# Side-chain edits in a minibinder against a Vibrionaceae RiboL-PSP-HEPN protein

The starting design was a 72-residue, three-helix minibinder, modelled against a RiboL-PSP-HEPN domain-containing protein from Vibrionaceae. Its N-terminal loop and first two helices lay along a largely hydrophobic, mostly helical surface of the target.

Starting design: SLPPDPNLTPEEKIERKLEATQIVFKSIGGNETAIEFYDLLLDVIDKKYGDSDDPILQSFREAVEKFRKALE

Target: MSGQIKQVAEKLIPHMEMLNAHFEESNSRFNSLMGKGHDDLGRVLKCHLIIEYYLNLYLSHQYGISDIDQIRLSFAQKVNLLPKQGNAVVYVKKGIERINKIRNRFGHKLDASICEGELNEIDDVLKVMRPETKDLSPIERIENFTATACTFLIVQPKEIEEIYADAFNLFLAEKTNNNAG

Predicted complex (target, then binder):
């Protein structure tokens, strides 16, 4: 009985090694797909959370809100509350909206990837602010944009913010008059 | 590149936003446009707060002048 079990086991070993090699190959491909998707997804989600943290601070200060989370605003609603003009934050607003669209798409697709054609609003800012990022991957450019956008969301004292808004309105009025010329 | 530290001093916050502002206005029309915007900041400060003794507004005005002079 013991010798028969040992003989059967010895005949199965090559088949088990071949089956294990097939499982390892299939698992390696599956893990590569899941790992790649999870890395980009996780990094986009992190960027989105970081921007929302700075949106919360900015809006809380600008509107005197002590607990912005109780209002239950969506990310998109928070972005819409940013100044429409008279503030430098306007220049990063469209890129922030793009990050929200990319993040929402990842929530619906397991194998989603970031496409170069999706980054126009982000790259418009980066070509001026961080031109050295031109050849980085899409996710790396999103991360660099996130750092840049958050700099524009740094809260200043109210009087200083009003000074910026007034100066920007004067600048726009001057450019409009020159163009009307 | 990392997001800015939210625990910056008031003076550091002033300088960071002036740096970002400079780059935005330089992208619109070069150093001349950034200088023009800094001059508008100074005009607004002087008209609304010209005699203010608030140290943060004085520091802001000084920082704007410093950044403006650096572009000349």

In the binder's loop, Pro3 and Pro4 sat among target Ile50, Tyr54, Cys150 and Ile154. Helix 1 ran from the target loop around Gln156 toward target Val128 and Met129. Helix 2 followed the target helix bearing Ile163, Tyr164, Ala167 and Phe171, which binder Phe60 also reached from helix 3.

All structures and effects described here were computed, with each outcome resting on a model's assessment of the predicted interface rather than on a measurement. Each candidate was made from, and compared with, the best design up to that point, called the parent sequence.

1. Ile14→Val, in helix 1, was predicted to be tolerated. Isoleucine had rested against target Ile160, whereas the shorter valine only grazed it and target Gln156. Binder Pro4 and Ser27 also lost their packing with target Tyr54 and Val128, respectively. These losses apparently cost little, and the parent sequence was kept.

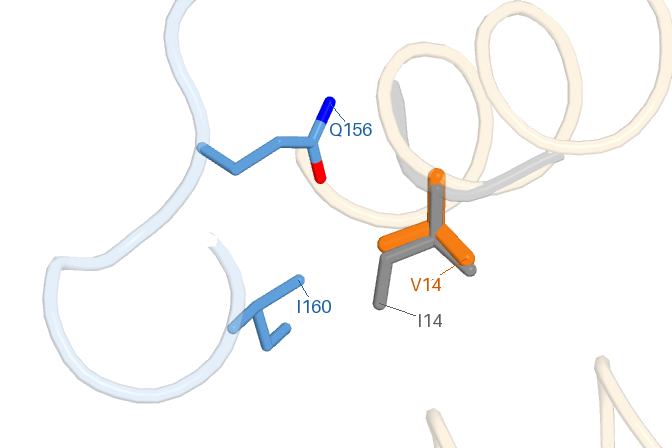
Ile14→Val near target Gln156 and Ile160, with the old binder laid onto the new pose, the old side chain gray, the new one orange and target residues blue. Dashes in these pictures mark polar contacts in a single prediction; the discussion ignores those that don't recur across predictions.

2. Ile45→Tyr, in helix 2, left predicted binding essentially unchanged. The aromatic ring met target Ile163, just as isoleucine had. Binder Tyr49 gained a hydrogen bond to target Glu162, and binder Leu57 reached target Glu159 and Ile160, but these additions brought no clear benefit and the edit was not retained.

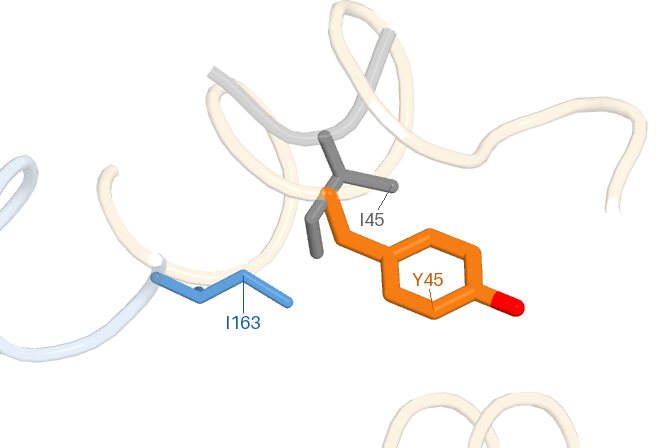
Ile45→Tyr beside target Ile163.

3. Ile45→Trp was also predicted to be tolerated. The still larger ring again leaned on target Ile163, while target Glu162 gained a salt bridge from binder Lys48 and a hydrogen bond from binder Tyr49. Isoleucine seemed to supply all the hydrophobic cover useful here, and it stayed.

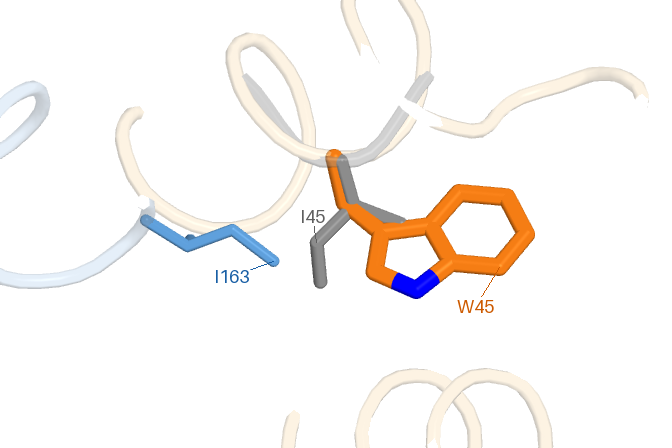
Ile45→Trp beside target Ile163, with the old binder overlaid on the new pose.

4. With Ser27→Trp, in helix 1, predicted affinity held about level. Serine had touched target Val128, and tryptophan extended that contact to target Tyr91. Meanwhile binder Pro4 lost its packing against target Tyr54, which may have offset the added surface. The edit was set aside.

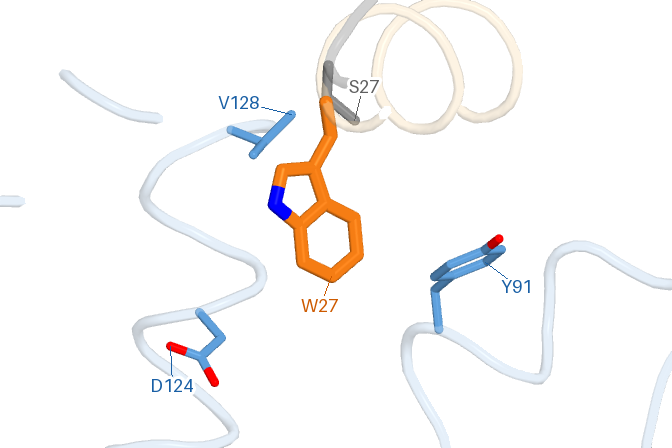
Ser27→Trp with target Tyr91, Asp124 and Val128.

5. Tyr49→Arg, in helix 2, made little difference to predicted binding. Tyrosine had lain against target Glu159 and Ile163, but arginine found no lasting partner despite the acidic residues nearby. A new hydrogen bond between binder Thr21 and target Tyr164 may have compensated. The starting design remained the parent sequence.

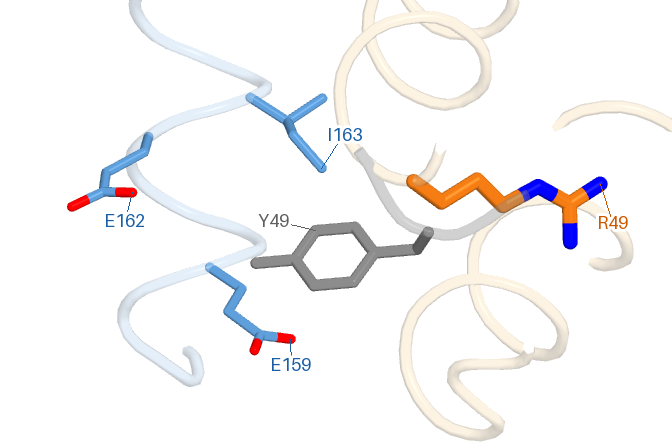
Tyr49→Arg with target Glu159, Glu162 and Ile163.

6. Pro3→Ile, in the N-terminal loop, was predicted to be advantageous. Isoleucine preserved proline's contact with target Ile50 and also reached target Thr146 and Ala147. Its branched hydrocarbon projects farther than the compact proline ring and probably filled this patch more fully. The edit was carried forward.

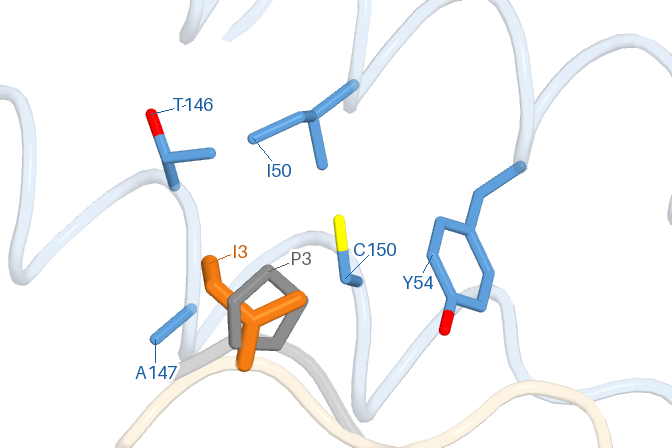
Pro3→Ile among target Ile50, Tyr54, Thr146, Ala147 and Cys150.

7. Ile23→Pro, in helix 1, improved predicted binding. Isoleucine had contacted target Val128 and Met129, whereas proline kept only Met129, and binder Thr21 lost its packing with target Tyr164. The contacts do not explain the gain, and proline usually strains a helix. This candidate became the parent sequence.

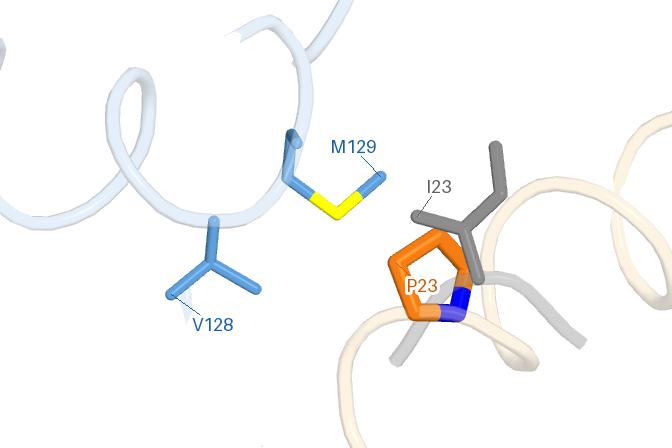
Ile23→Pro beside target Val128 and Met129.

8. With Lys17→Arg, in helix 1, predicted affinity fell. Both positively charged side chains lay along target Gln156 and Tyr164 and formed a salt bridge with target Glu161, so the contacts offered no reason for the decline. The parent sequence was kept.

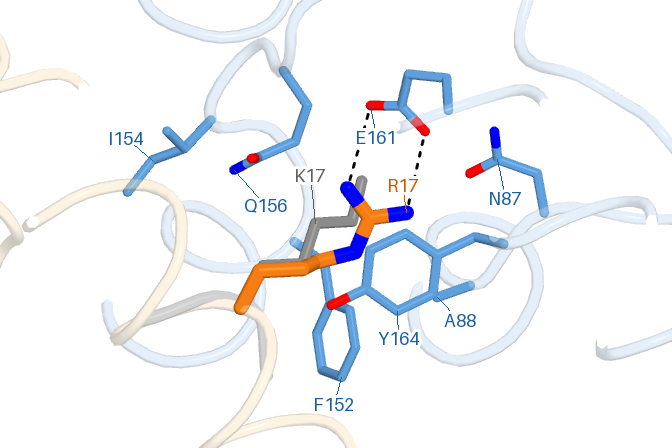
Lys17→Arg with nearby target residues, including Gln156, Glu161 and Tyr164.

9. Ser1→Asn, Arg16→Leu and Lys17→Arg together gave a candidate expected to be a stronger binder. At the N-terminus, serine had brushed target Ala147, and asparagine made no persistent contact. In helix 1, Arg16 had only skimmed target Thr151 and Ile154, whereas the nonpolar leucine settled against Thr151. Arg17 kept lysine's contacts and added a hydrogen bond to the backbone of target Ile154. Since Lys17→Arg alone had been unfavorable, its effect may depend on its neighbor, but no single edit can be credited. All three were carried forward.

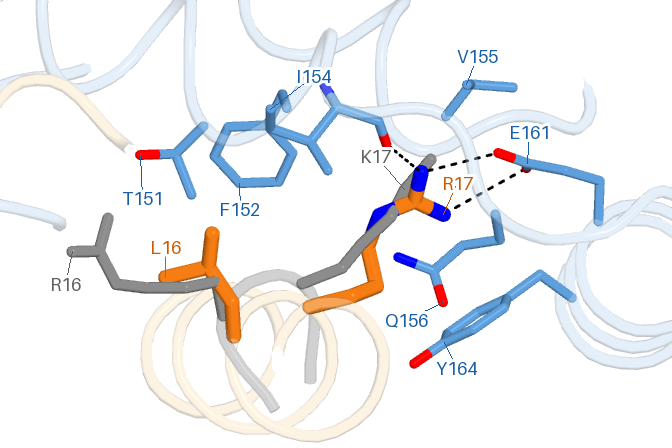
Lys17→Arg and Arg16→Leu with target residues including Thr151, Ile154, Gln156, Glu161 and Tyr164.

10. Glu15→Phe, in helix 1, was predicted to be damaging. Neither side chain engaged the target consistently, yet binder Ile3 lost contact with target Ile50, and binder Leu16 with target Thr151. Replacing a charge with a bulky ring may have indirectly disturbed how the loop and helix sat. The edit was dropped.

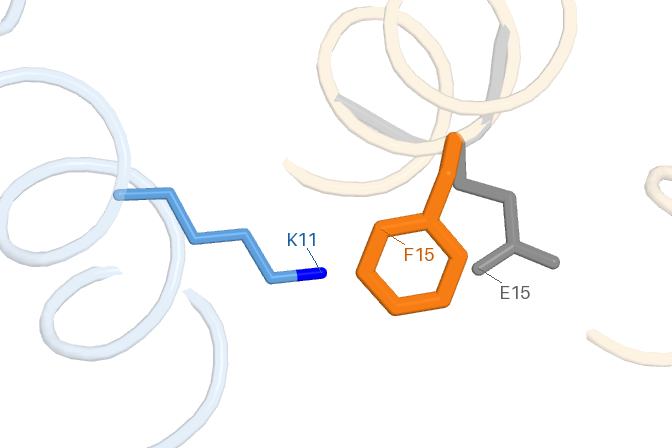
Glu15→Phe and target Lys11, with the old binder overlaid on the new pose.

11. Pro4→Glu, in the N-terminal loop, sharply reduced predicted binding. Proline had nestled among target Tyr54, Cys150, Thr151 and Ile154, with a hydrogen bond from its backbone to Tyr54. Glutamate held none of these, and the binder shifted. Binder Ile3, Pro6 and Leu16 parted from target Tyr54, Tyr53 and Thr151, respectively. A flexible, charged residue was probably a poor match for this largely nonpolar site, and proline stayed.

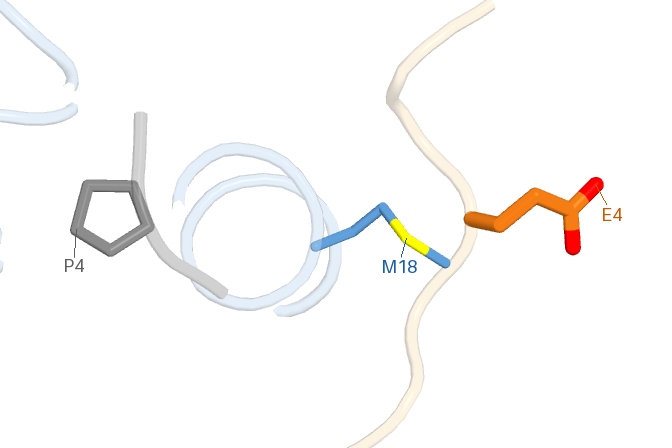
Pro4→Glu and target Met18, with the old binder overlaid on the new pose.

12. With Phe25→Leu in helix 1 and Ala63→Met in helix 3, predicted affinity rose. Phenylalanine had pressed against target Phe168 and Phe171, while leucine only just reached Phe171. Position 63 had no regular target partner before or after. Binder Ile14 gained a backbone hydrogen bond to target Gln156 and binder Phe37 regained contact with target Phe171, although binder Pro6 left target Tyr53. The helices may have settled more favorably, but neither edit was tested alone. Both entered the parent sequence.

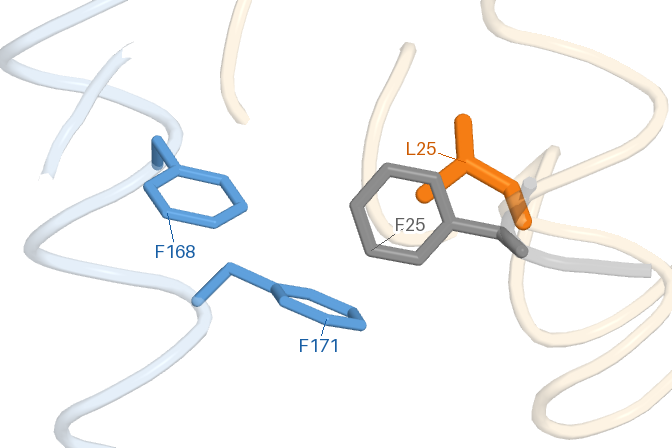
Phe25→Leu beside target Phe168 and Phe171.

13. Ile3→Leu in the loop and Leu40→Lys in helix 2 were predicted to be tolerated as a pair. Leu3 kept target Ile50 and Ala147 and exchanged target Tyr54 for Val8 and Cys150. That tyrosine gained packing with binder Pro4 and lost it with binder Pro6. Lys40 stayed against target Ala167 and Leu170 but traded target Phe171 for a salt bridge with Glu174. The exchanges may have balanced out, and neither edit was kept.

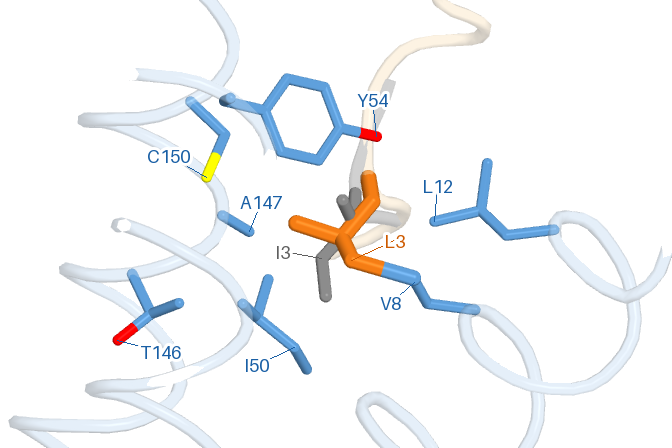
Ile3→Leu among target residues including Val8, Ile50, Tyr54, Ala147 and Cys150.

14. Asn1→His at the N-terminus and Pro10→Ala in helix 1 left predicted binding about the same. Histidine, like asparagine, made only glancing contact with target Arg130 and Asn144, and it also brushed target Ala147. Alanine lost proline's faint touch on target Pro157. Binder Pro6 recovered target Tyr53, while binder Ile14 lost its hydrogen bond to target Gln156. Both edited positions appeared peripheral, and the parent sequence stood.

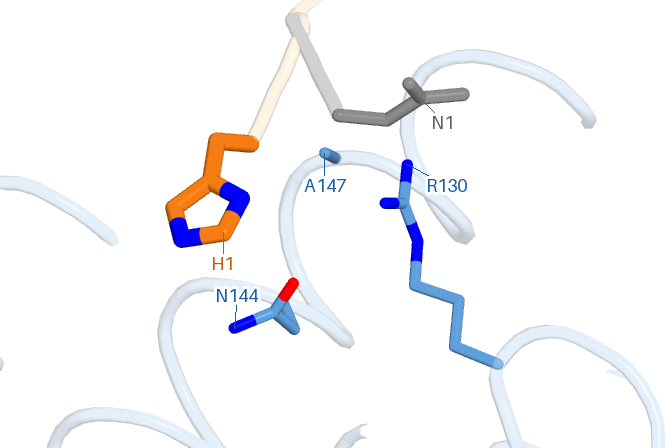
Asn1→His with target Arg130, Asn144 and Ala147.

15. Tyr49→Phe, in helix 2, was predicted to be neutral. The ring still lay against target Glu159 and Ile163, suggesting that tyrosine's hydroxyl contributed little. Binder Pro6 again picked up target Tyr53 without evident benefit, and the edit was not adopted.

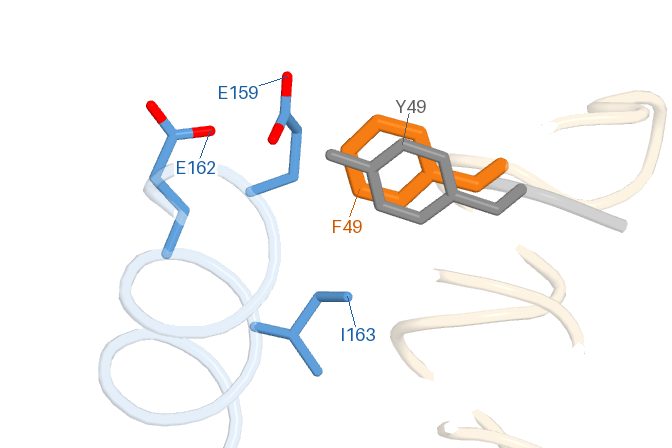
Tyr49→Phe with target Glu159, Glu162 and Ile163.

16. Pro4→Ala gave a candidate expected to be a much weaker binder. Proline's contacts with target Cys150, Thr151 and Ile154 disappeared, and the backbone hydrogen-bonded to target His15 and Tyr53 instead of Tyr54. Binder Ile3 left target Ile50, Tyr54 and Ala147 for Tyr53. New contacts from binder Leu8 to target Ile154 and from binder Leu16 to target Val8 did not compensate. Because both alanine and glutamate fared badly, the likely common cause was loss of proline's shape and rigidity. The edit was rejected.

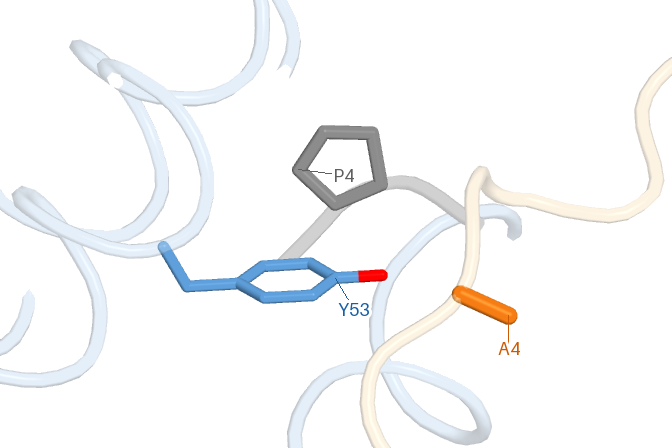
Pro4→Ala and target Tyr53, with the old binder overlaid on the new pose.

Candidate 12 was the best design overall, with a confidently modelled interface and predicted binding greatly improved over the start. It carried Ser1→Asn, Pro3→Ile, Arg16→Leu, Lys17→Arg, Ile23→Pro, Phe25→Leu and Ala63→Met.

Final design: NLIPDPNLTPEEKIELRLEATQPVLKSIGGNETAIEFYDLLLDVIDKKYGDSDDPILQSFREMVEKFRKALE

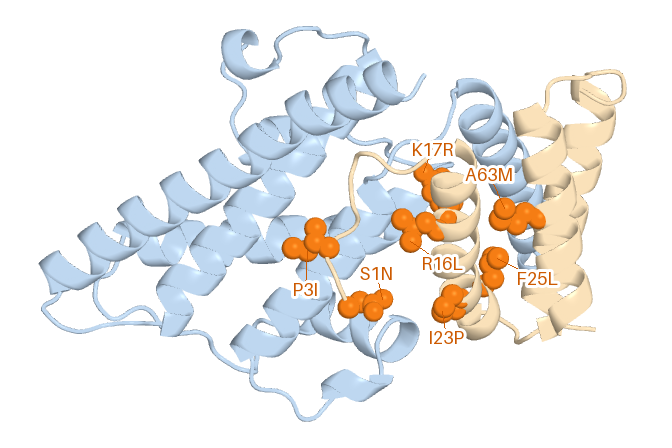
The final complex, with the target pale blue, the binder pale orange and side chains that differ from the start as orange spheres.

For this target, the predictions favored an N-terminal loop anchored by Pro4, its backbone hydrogen-bonded to target Tyr54, with a branched hydrophobic residue at position 3 against target Ile50 and Ala147. In helix 1, they favored Pro23 beside target Met129, for reasons that remained unclear. They also favored nonpolar Leu16 against target Thr151 and Ile154, and positive Arg17 linking target Glu161 with the Ile154 backbone. Those two were supported only in combination with Asn1, just as Leu25 was supported only alongside Met63.

The rest of the modelled interface rested mainly on hydrophobic binder residues Phe37, Leu40, Leu41, Val44, Ile45 and Phe60, which covered the target helix from Ile160 to Phe171, with binder Lys48 pairing with target Asp166. Larger rings at binder positions 27 and 45 brought no predicted gain, and position 49 was permissive. The changes to avoid, according to the predictions, were Lys17→Arg on its own, phenylalanine in place of Glu15 and, above all, replacement of Pro4.